# Design review of a nanobody against a RelE/StbE toxin

The target is an addiction module toxin of the RelE/StbE family, from Pseudomonadota. Its site is mostly helical, with a hydrophobic patch next to a run of acidic side chains.

Target sequence: MTPVWTPRALEDIAEVISYLAAENLQAADDLLARSLDLVEGTLVSQPNVGRPGRVEGTREAVVSPSYILVYRVTAHQIEILAFRHTSRLWPDQF

Starting nanobody sequence: EVQLVESGGGLVQAGGSLRLSCAASGRTSSIYAEGWFRQAPGKERTFVARIIPRLGITYYADSVKGRFTISRDNAKNTVYLQMNSLKPEDTAIYYCAATVRLSPGRYGSYWGQGTQVTVSS

All structures and outcomes here are model predictions, untested by experiment. Numbering is sequential along each chain and follows no antibody scheme.

At the start, the binder's CDR2 covers the hydrophobic patch with I52, L55, I57 and Y59, while its R50 and R54 pair with target D29 and E40. CDR1 and CDR3 face the acidic helix, and framework residues F37 and W111 rest on target L25. Each trial modifies the parent sequence, meaning the best design so far.

Trial 1. The replacements are I52→W/L55→F/Y59→S, all in CDR2. I52 touches target L32, L55 sits among target W5, L10, I13 and L36, and Y59 lies on target I17 and S18. If we introduce them, the prediction is looser binding, so the parent sequence stays. W52 adds target I13 and I17, but F55 loses I13, S59 trades packing for a hydrogen bond to the target's A14 backbone, and binder Y32 loses its hydrogen bond to target D37. The added bulk apparently fails to repay these losses.

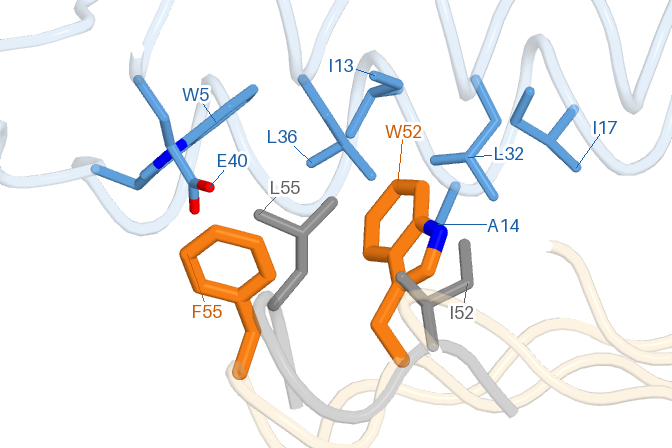
L55→F and I52→W near target W5, I13, L32 and L36, with old side chains gray, new ones orange and target residues blue. These views use one predicted model apiece and draw its polar contacts as dashes; a bond that most other predictions lack is treated as absent in the text.

Trial 2. I52→V/I57→L/Y59→S alters CDR2 residues that touch target L32, L10 and A14, and I17 and S18, respectively. In this binder, the set is predicted to impair binding, and it is dropped. V52 keeps its contact, L57 retains only target A14, and S59 merely grazes target S18. Thinner coverage of this helix is the likely cost.

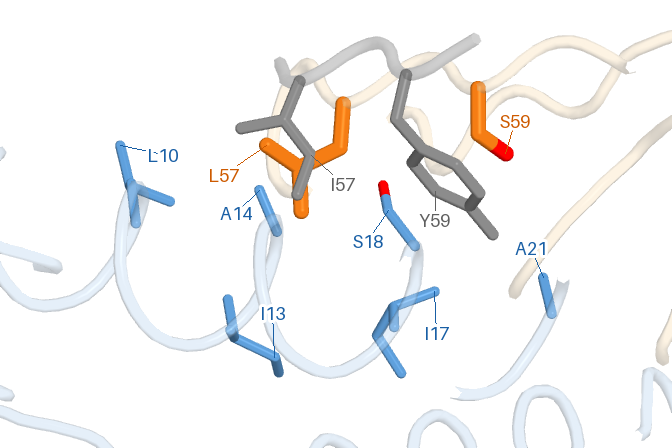
I57→L and Y59→S beside target L10, A14, I17 and S18.

Trial 3. T99→L/L102→I/Y107→N changes CDR3. T99 packs against and hydrogen-bonds to target D29, and L102 has no lasting contact. Y107 hydrogen-bonds to target Q26 and D30 and lies over D29, D30 and A33. With these engineered in, the target is expected to find the binder a tighter partner, and this becomes the parent sequence. L99 rests on target D29, I102 still lacks a steady partner, and N107 touches only target A33. The reduced contacts do not explain the gain, and no single replacement can be credited.

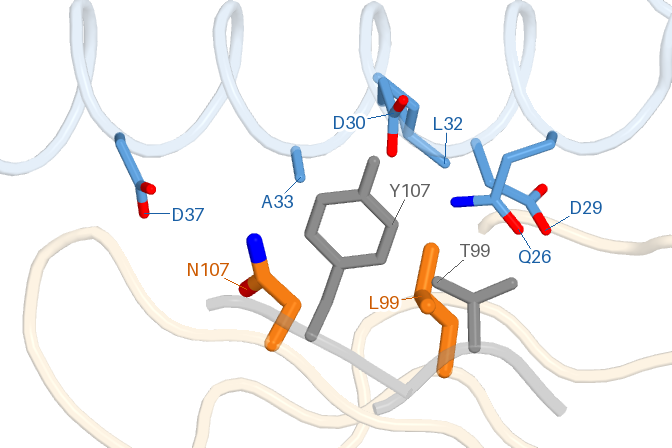
Y107→N and T99→L facing target Q26, D29, D30 and A33.

Trial 4. Y32→R replaces a CDR1 ring lying against target A33 and L36. With this replacement, modelled binding is essentially unaffected, and the parent sequence stands. R32 keeps target L36 and forms a salt bridge with D37, which may offset the lost packing on A33.

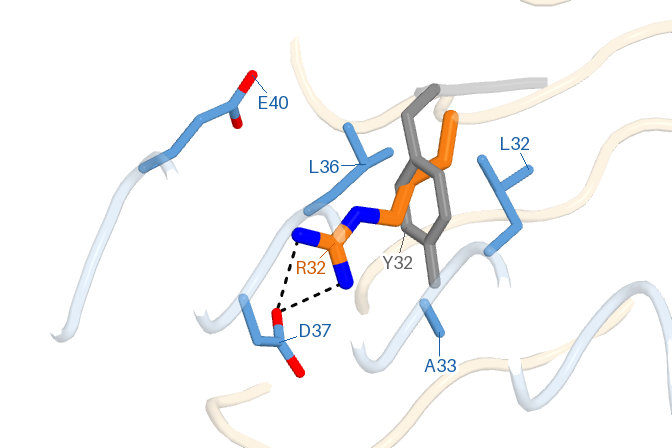
Y32→R beside target A33, L36 and D37.

Trial 5. I52→V/L55→V/N107→R involves I52 on target L32, L55 among target W5, L10, I13 and L36, and N107 on target A33. The set leaves predicted binding about as it is and is not kept. V52 holds its contact, while V55 loses target I13 and L36. R107 gains a salt bridge to target D30 but approaches the like-charged target R34, and binder Y32 adds packing on target D37. Gains and losses plausibly cancel.

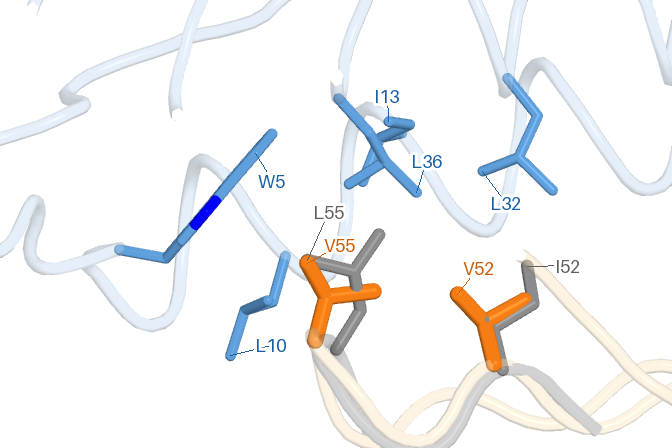
L55→V and I52→V with target W5, L10, I13, L32 and L36.

Trial 6. L55→W/I57→R/Y59→H changes the CDR2 face, where L55 fills the patch around target W5, I57 now touches only target A14, and Y59 spans target I17, S18 and A21. If we make these replacements, we see far looser predicted binding, and the parent sequence stays. No reliable pose emerges. Crowding and a new charge on a nonpolar surface are possible causes.

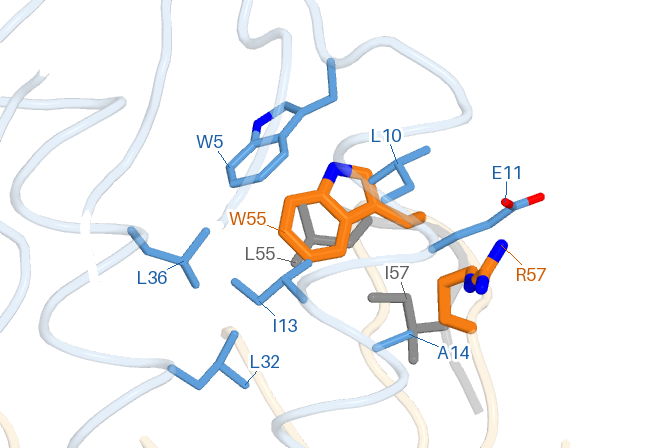
L55→W and I57→R near target W5, L10, E11 and A14.

Trial 7. L55→Q/I57→W/R101→Y replaces the leucine in the hydrophobic patch, the isoleucine on target A14, and the CDR3 arginine paired with target D37. Introduced together, they severely impair computed binding and are discarded. The variant cannot be placed with confidence, though giving up both a nonpolar anchor and a salt bridge could account for the result.

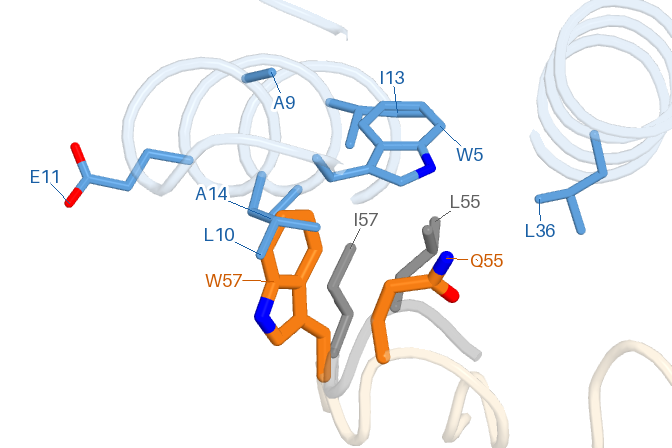
L55→Q and I57→W, laid onto the parent sequence's pose, near target W5, L10, I13 and A14.

Trial 8. L55→T/G105→L/N107→H alters the same leucine and two CDR3 residues: G105, which now only brushes target D37, and N107, on target A33. The target is predicted to find this variant a much looser partner, so the parent sequence holds. The pose shifts, T55 retains only target L10, and L105 gains nothing. H107 adds packing on target D29 and D30 and a hydrogen bond to D30, apparently too little to offset the loss of the leucine, the glycine or both.

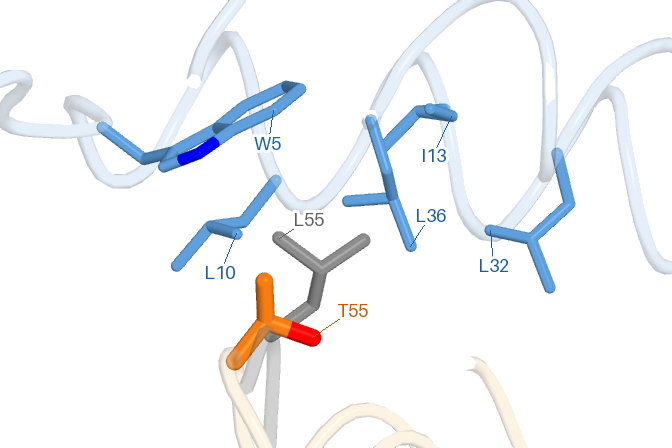
L55→T among target W5, L10, I13 and L36.

Trial 9. Y32→R/Y59→Q/N107→R replaces Y32 on target A33 and L36, Y59 on target I17, S18 and A21, and N107 on target A33. Here predicted binding suffers greatly, and the set is dropped. R32 and R107 form salt bridges with target E40 and D37, while Q59 scarcely reaches target I17 and S18. Each arginine appears in an earlier neutral trial, so suspicion falls on losing Y59, although the two together may also be unfavorable.

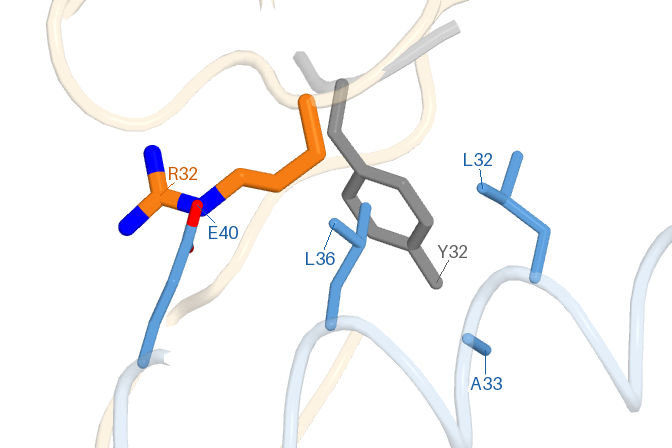
Y32→R near target A33, L36 and E40.

Trial 10. Y32→V/I57→K/G105→Y touches every CDR: Y32 lies on target A33 and L36, I57 on target A14, and G105 at the edge of target D37. The combination sharply weakens modelled binding and is not kept. Without a dependable pose the cause is uncertain, but lysine may suit the nonpolar contact poorly, and tyrosine may distort CDR3.

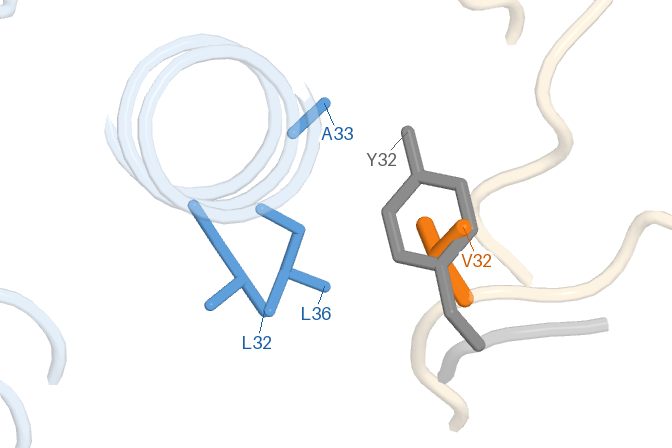
Y32→V beside target L32, A33 and L36.

Trial 11. R50→P/R54→Y/Y59→T replaces the CDR2 arginines paired with target D29 and E40, along with the ring on target I17, S18 and A21. If we introduce this set, much looser binding is expected, and the parent sequence remains. The model settles on no trustworthy pose. Neither salt bridge can survive, and proline may also disturb the strand leading into CDR2.

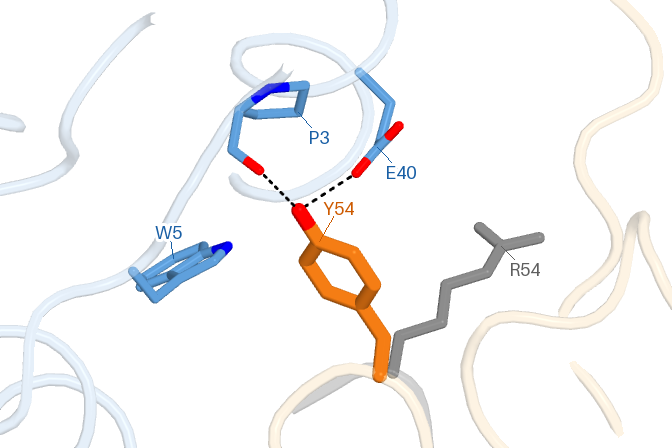
R54→Y near target P3, W5 and E40.

Trial 12. I52→A shortens the CDR2 side chain resting on target L32. On its own, it has no appreciable effect on predicted binding and is not adopted. A52 still touches target L32, binder Y32 adds packing on target D37, and binder N107 gains a hydrogen bond to target D30. Bulk at this position seems dispensable.

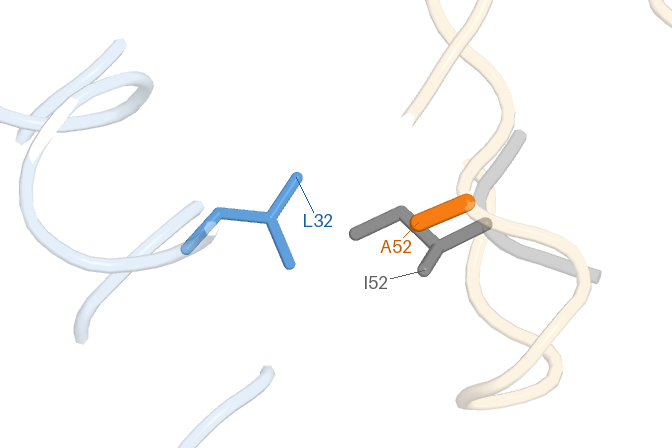
I52→A next to target L32.

Trial 13. G105→S adds a small side chain where CDR3 skims target D37. With serine engineered in, the target is expected to find the binder a looser partner, so glycine stays. S105 makes the same marginal contact, which leaves the loss unexplained. The loop may need a backbone shape that glycine adopts more easily, consistent with the results for sets containing leucine or tyrosine here.

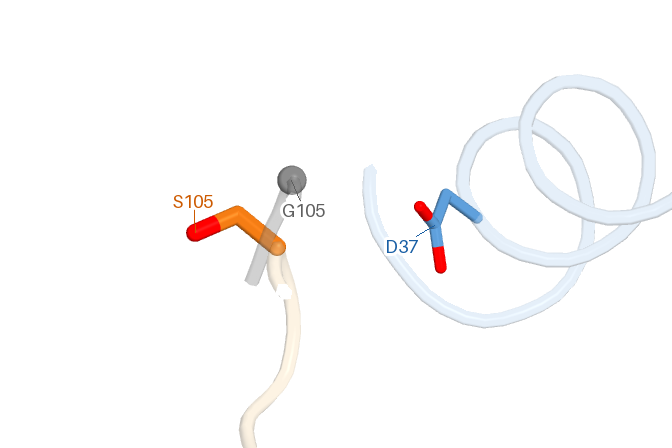
G105→S next to target D37.

Trial 14. R50→K keeps the positive charge that CDR2 presents to target D29. With this exchange, computed binding suffers, and arginine is retained. K50 still forms the salt bridge, but binder Y59 loses its packing on target S18. Charge alone appears insufficient, and arginine's longer reach and broader head may position CDR2 better.

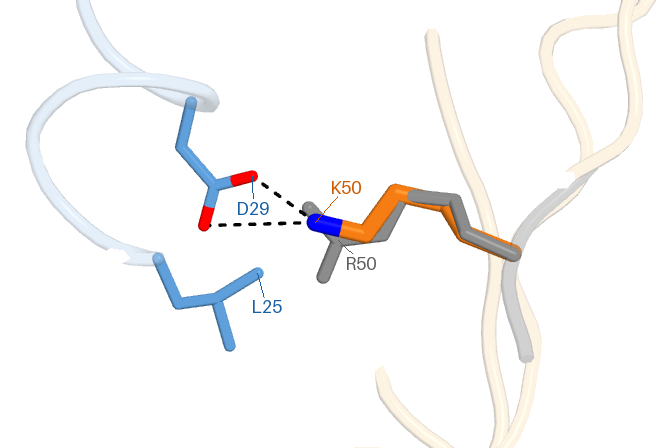
R50→K with target L25 and D29.

Trial 15. Y32→I substitutes a branched aliphatic side chain for the CDR1 ring on target A33 and L36. It leaves predicted binding roughly as it is, and the parent sequence is unchanged. I32 touches only target L36. Tyrosine, arginine and isoleucine all keep that contact, which may be most of what the position needs.

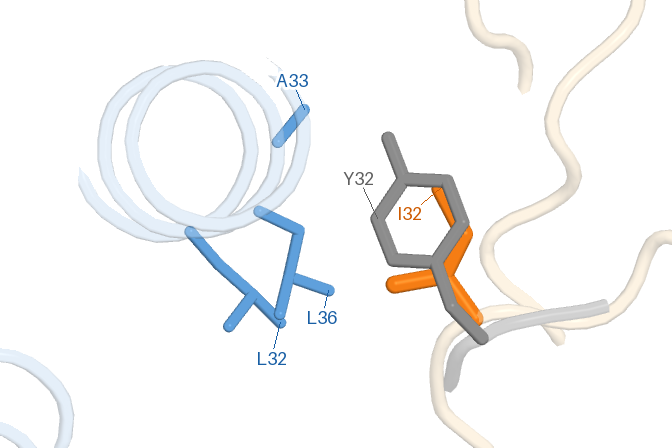
Y32→I beside target L32, A33 and L36.

Trial 16. R50→H/I57→W/L99→R changes both binder residues that meet target D29, plus I57 on target A14. If we introduce all three, we see much looser binding in the prediction, and none is carried forward. No credible pose is available. Histidine, being mostly neutral, probably forfeits the salt bridge, and the two larger side chains may not fit.

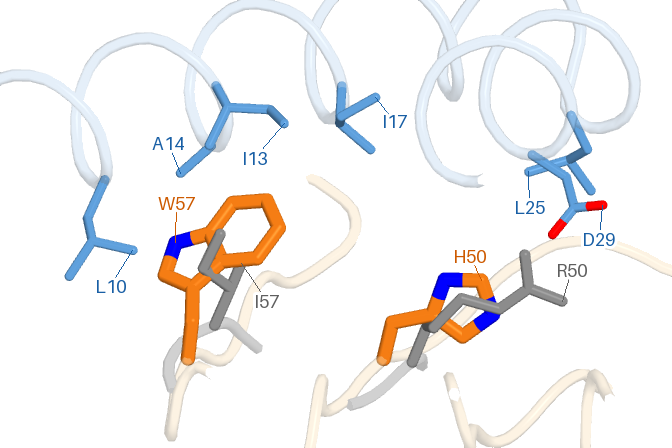
I57→W and R50→H near target L10, A14, L25 and D29.

Trial 17. R50→Y/L55→W/G105→L replaces the partner of target D29, the leucine in the hydrophobic patch, and the glycine near target D37. In this binder, the set is predicted to impair binding greatly, so the parent sequence stays. The pose is too uncertain to interpret. Even conservative changes at binder positions 50 and 105 are unfavorable, so the tryptophan need not be the cause.

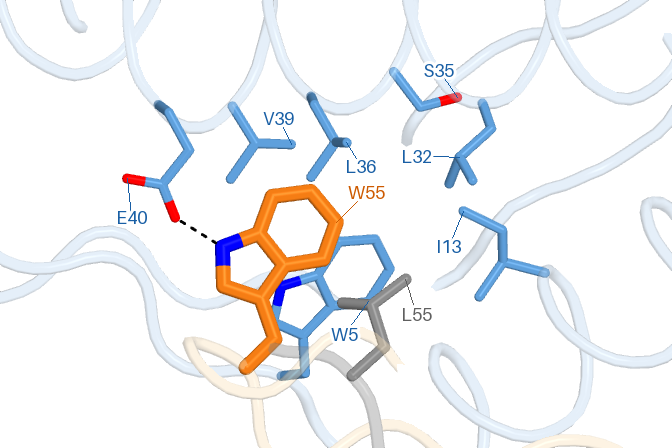
L55→W among target W5, I13, L32 and L36.

Trial 18. I57→L/Y59→K/L99→D alters I57 on target A14, Y59 on target I17, S18 and A21, and L99 on target D29. The target is predicted to find this a far looser partner, and the set is rejected. The model cannot place it reliably. Binder D99 would probably repel target D29, and lysine lacks the flat packing surface of tyrosine.

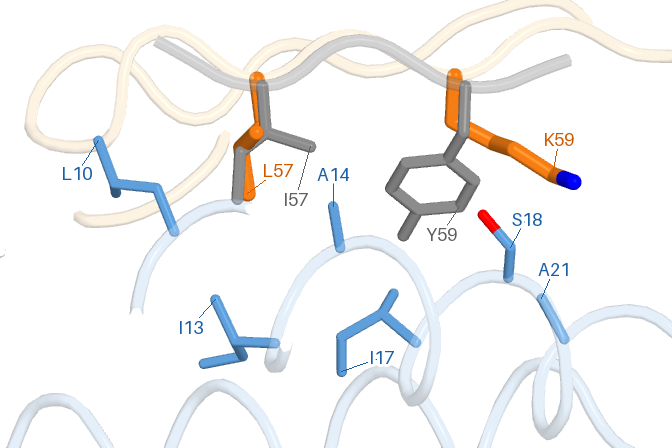
I57→L and Y59→K along target A14, I17, S18 and A21.

Trial 19. R101→K exchanges the CDR3 residue that forms a salt bridge with target D37. With this replacement, predicted binding improves, and the variant becomes the parent sequence. K101 keeps the salt bridge, binder Y32 adds packing on target D37, and binder N107 gains a hydrogen bond to target D30. The slimmer lysine may let its neighbors settle, but the same additions accompany the neutral trial 12, so they cannot fully explain the gain.

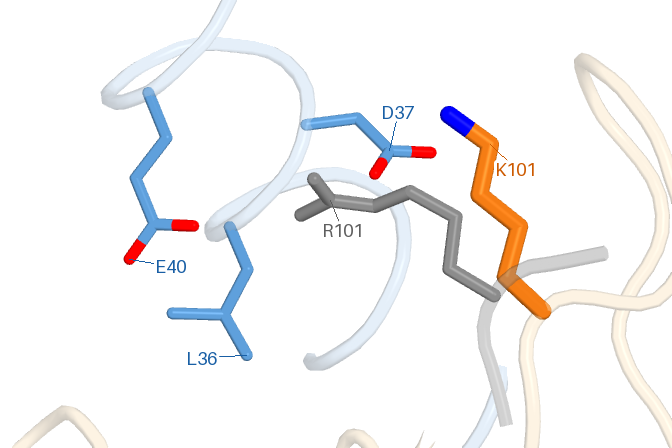
R101→K with target L36, D37 and E40.

The best design overall carries T99→L/R101→K/L102→I/Y107→N, all in CDR3. It is predicted to bind far better than the starting nanobody, and its interface is modelled with confidence.

Final sequence: EVQLVESGGGLVQAGGSLRLSCAASGRTSSIYAEGWFRQAPGKERTFVARIIPRLGITYYADSVKGRFTISRDNAKNTVYLQMNSLKPEDTAIYYCAALVKISPGRNGSYWGQGTQVTVSS

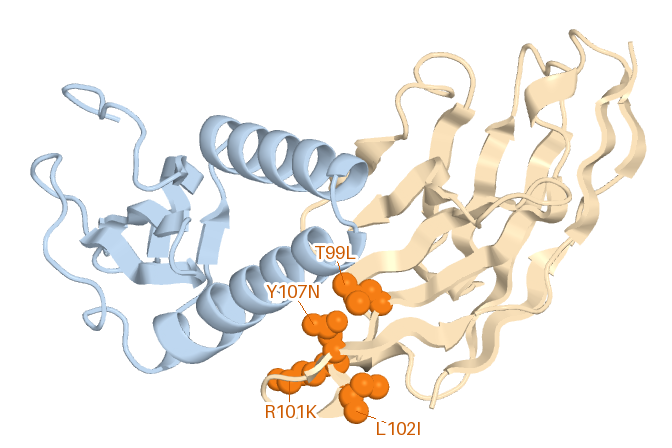
The whole final complex, with the target pale blue, the binder pale orange and side chains that differ from the start as orange spheres.

The predictions favor a binder that covers the hydrophobic patch with CDR2: a medium aliphatic side chain at 55 against target W5, L10, I13 and L36, isoleucine at 57 on target L10 and A14, and tyrosine at 59 along target I17, S18 and A21. These preferences are inferred from combined replacements. Every set that changes 57 or 59 loses ground, while valine at 55 is tolerated in one combination. Binder positions 32 and 52 are more forgiving.

Along the acidic helix, the favored design offers R50 to target D29, K101 to target D37 and R54 to target E40, although R54 is never tested alone. Single replacements show that the choice of cation matters, with arginine preferred at 50 and lysine at 101. CDR3 does best with glycine at 105 and with L99, I102 and N107 taken as a group. The predictions argue against aromatic or polar residues at 55, bulky or charged ones at 57, losing the ring at 59, and probably a charge at 99. They also give no reason to expect that extra salt bridges will improve a design at the expense of CDR2 packing.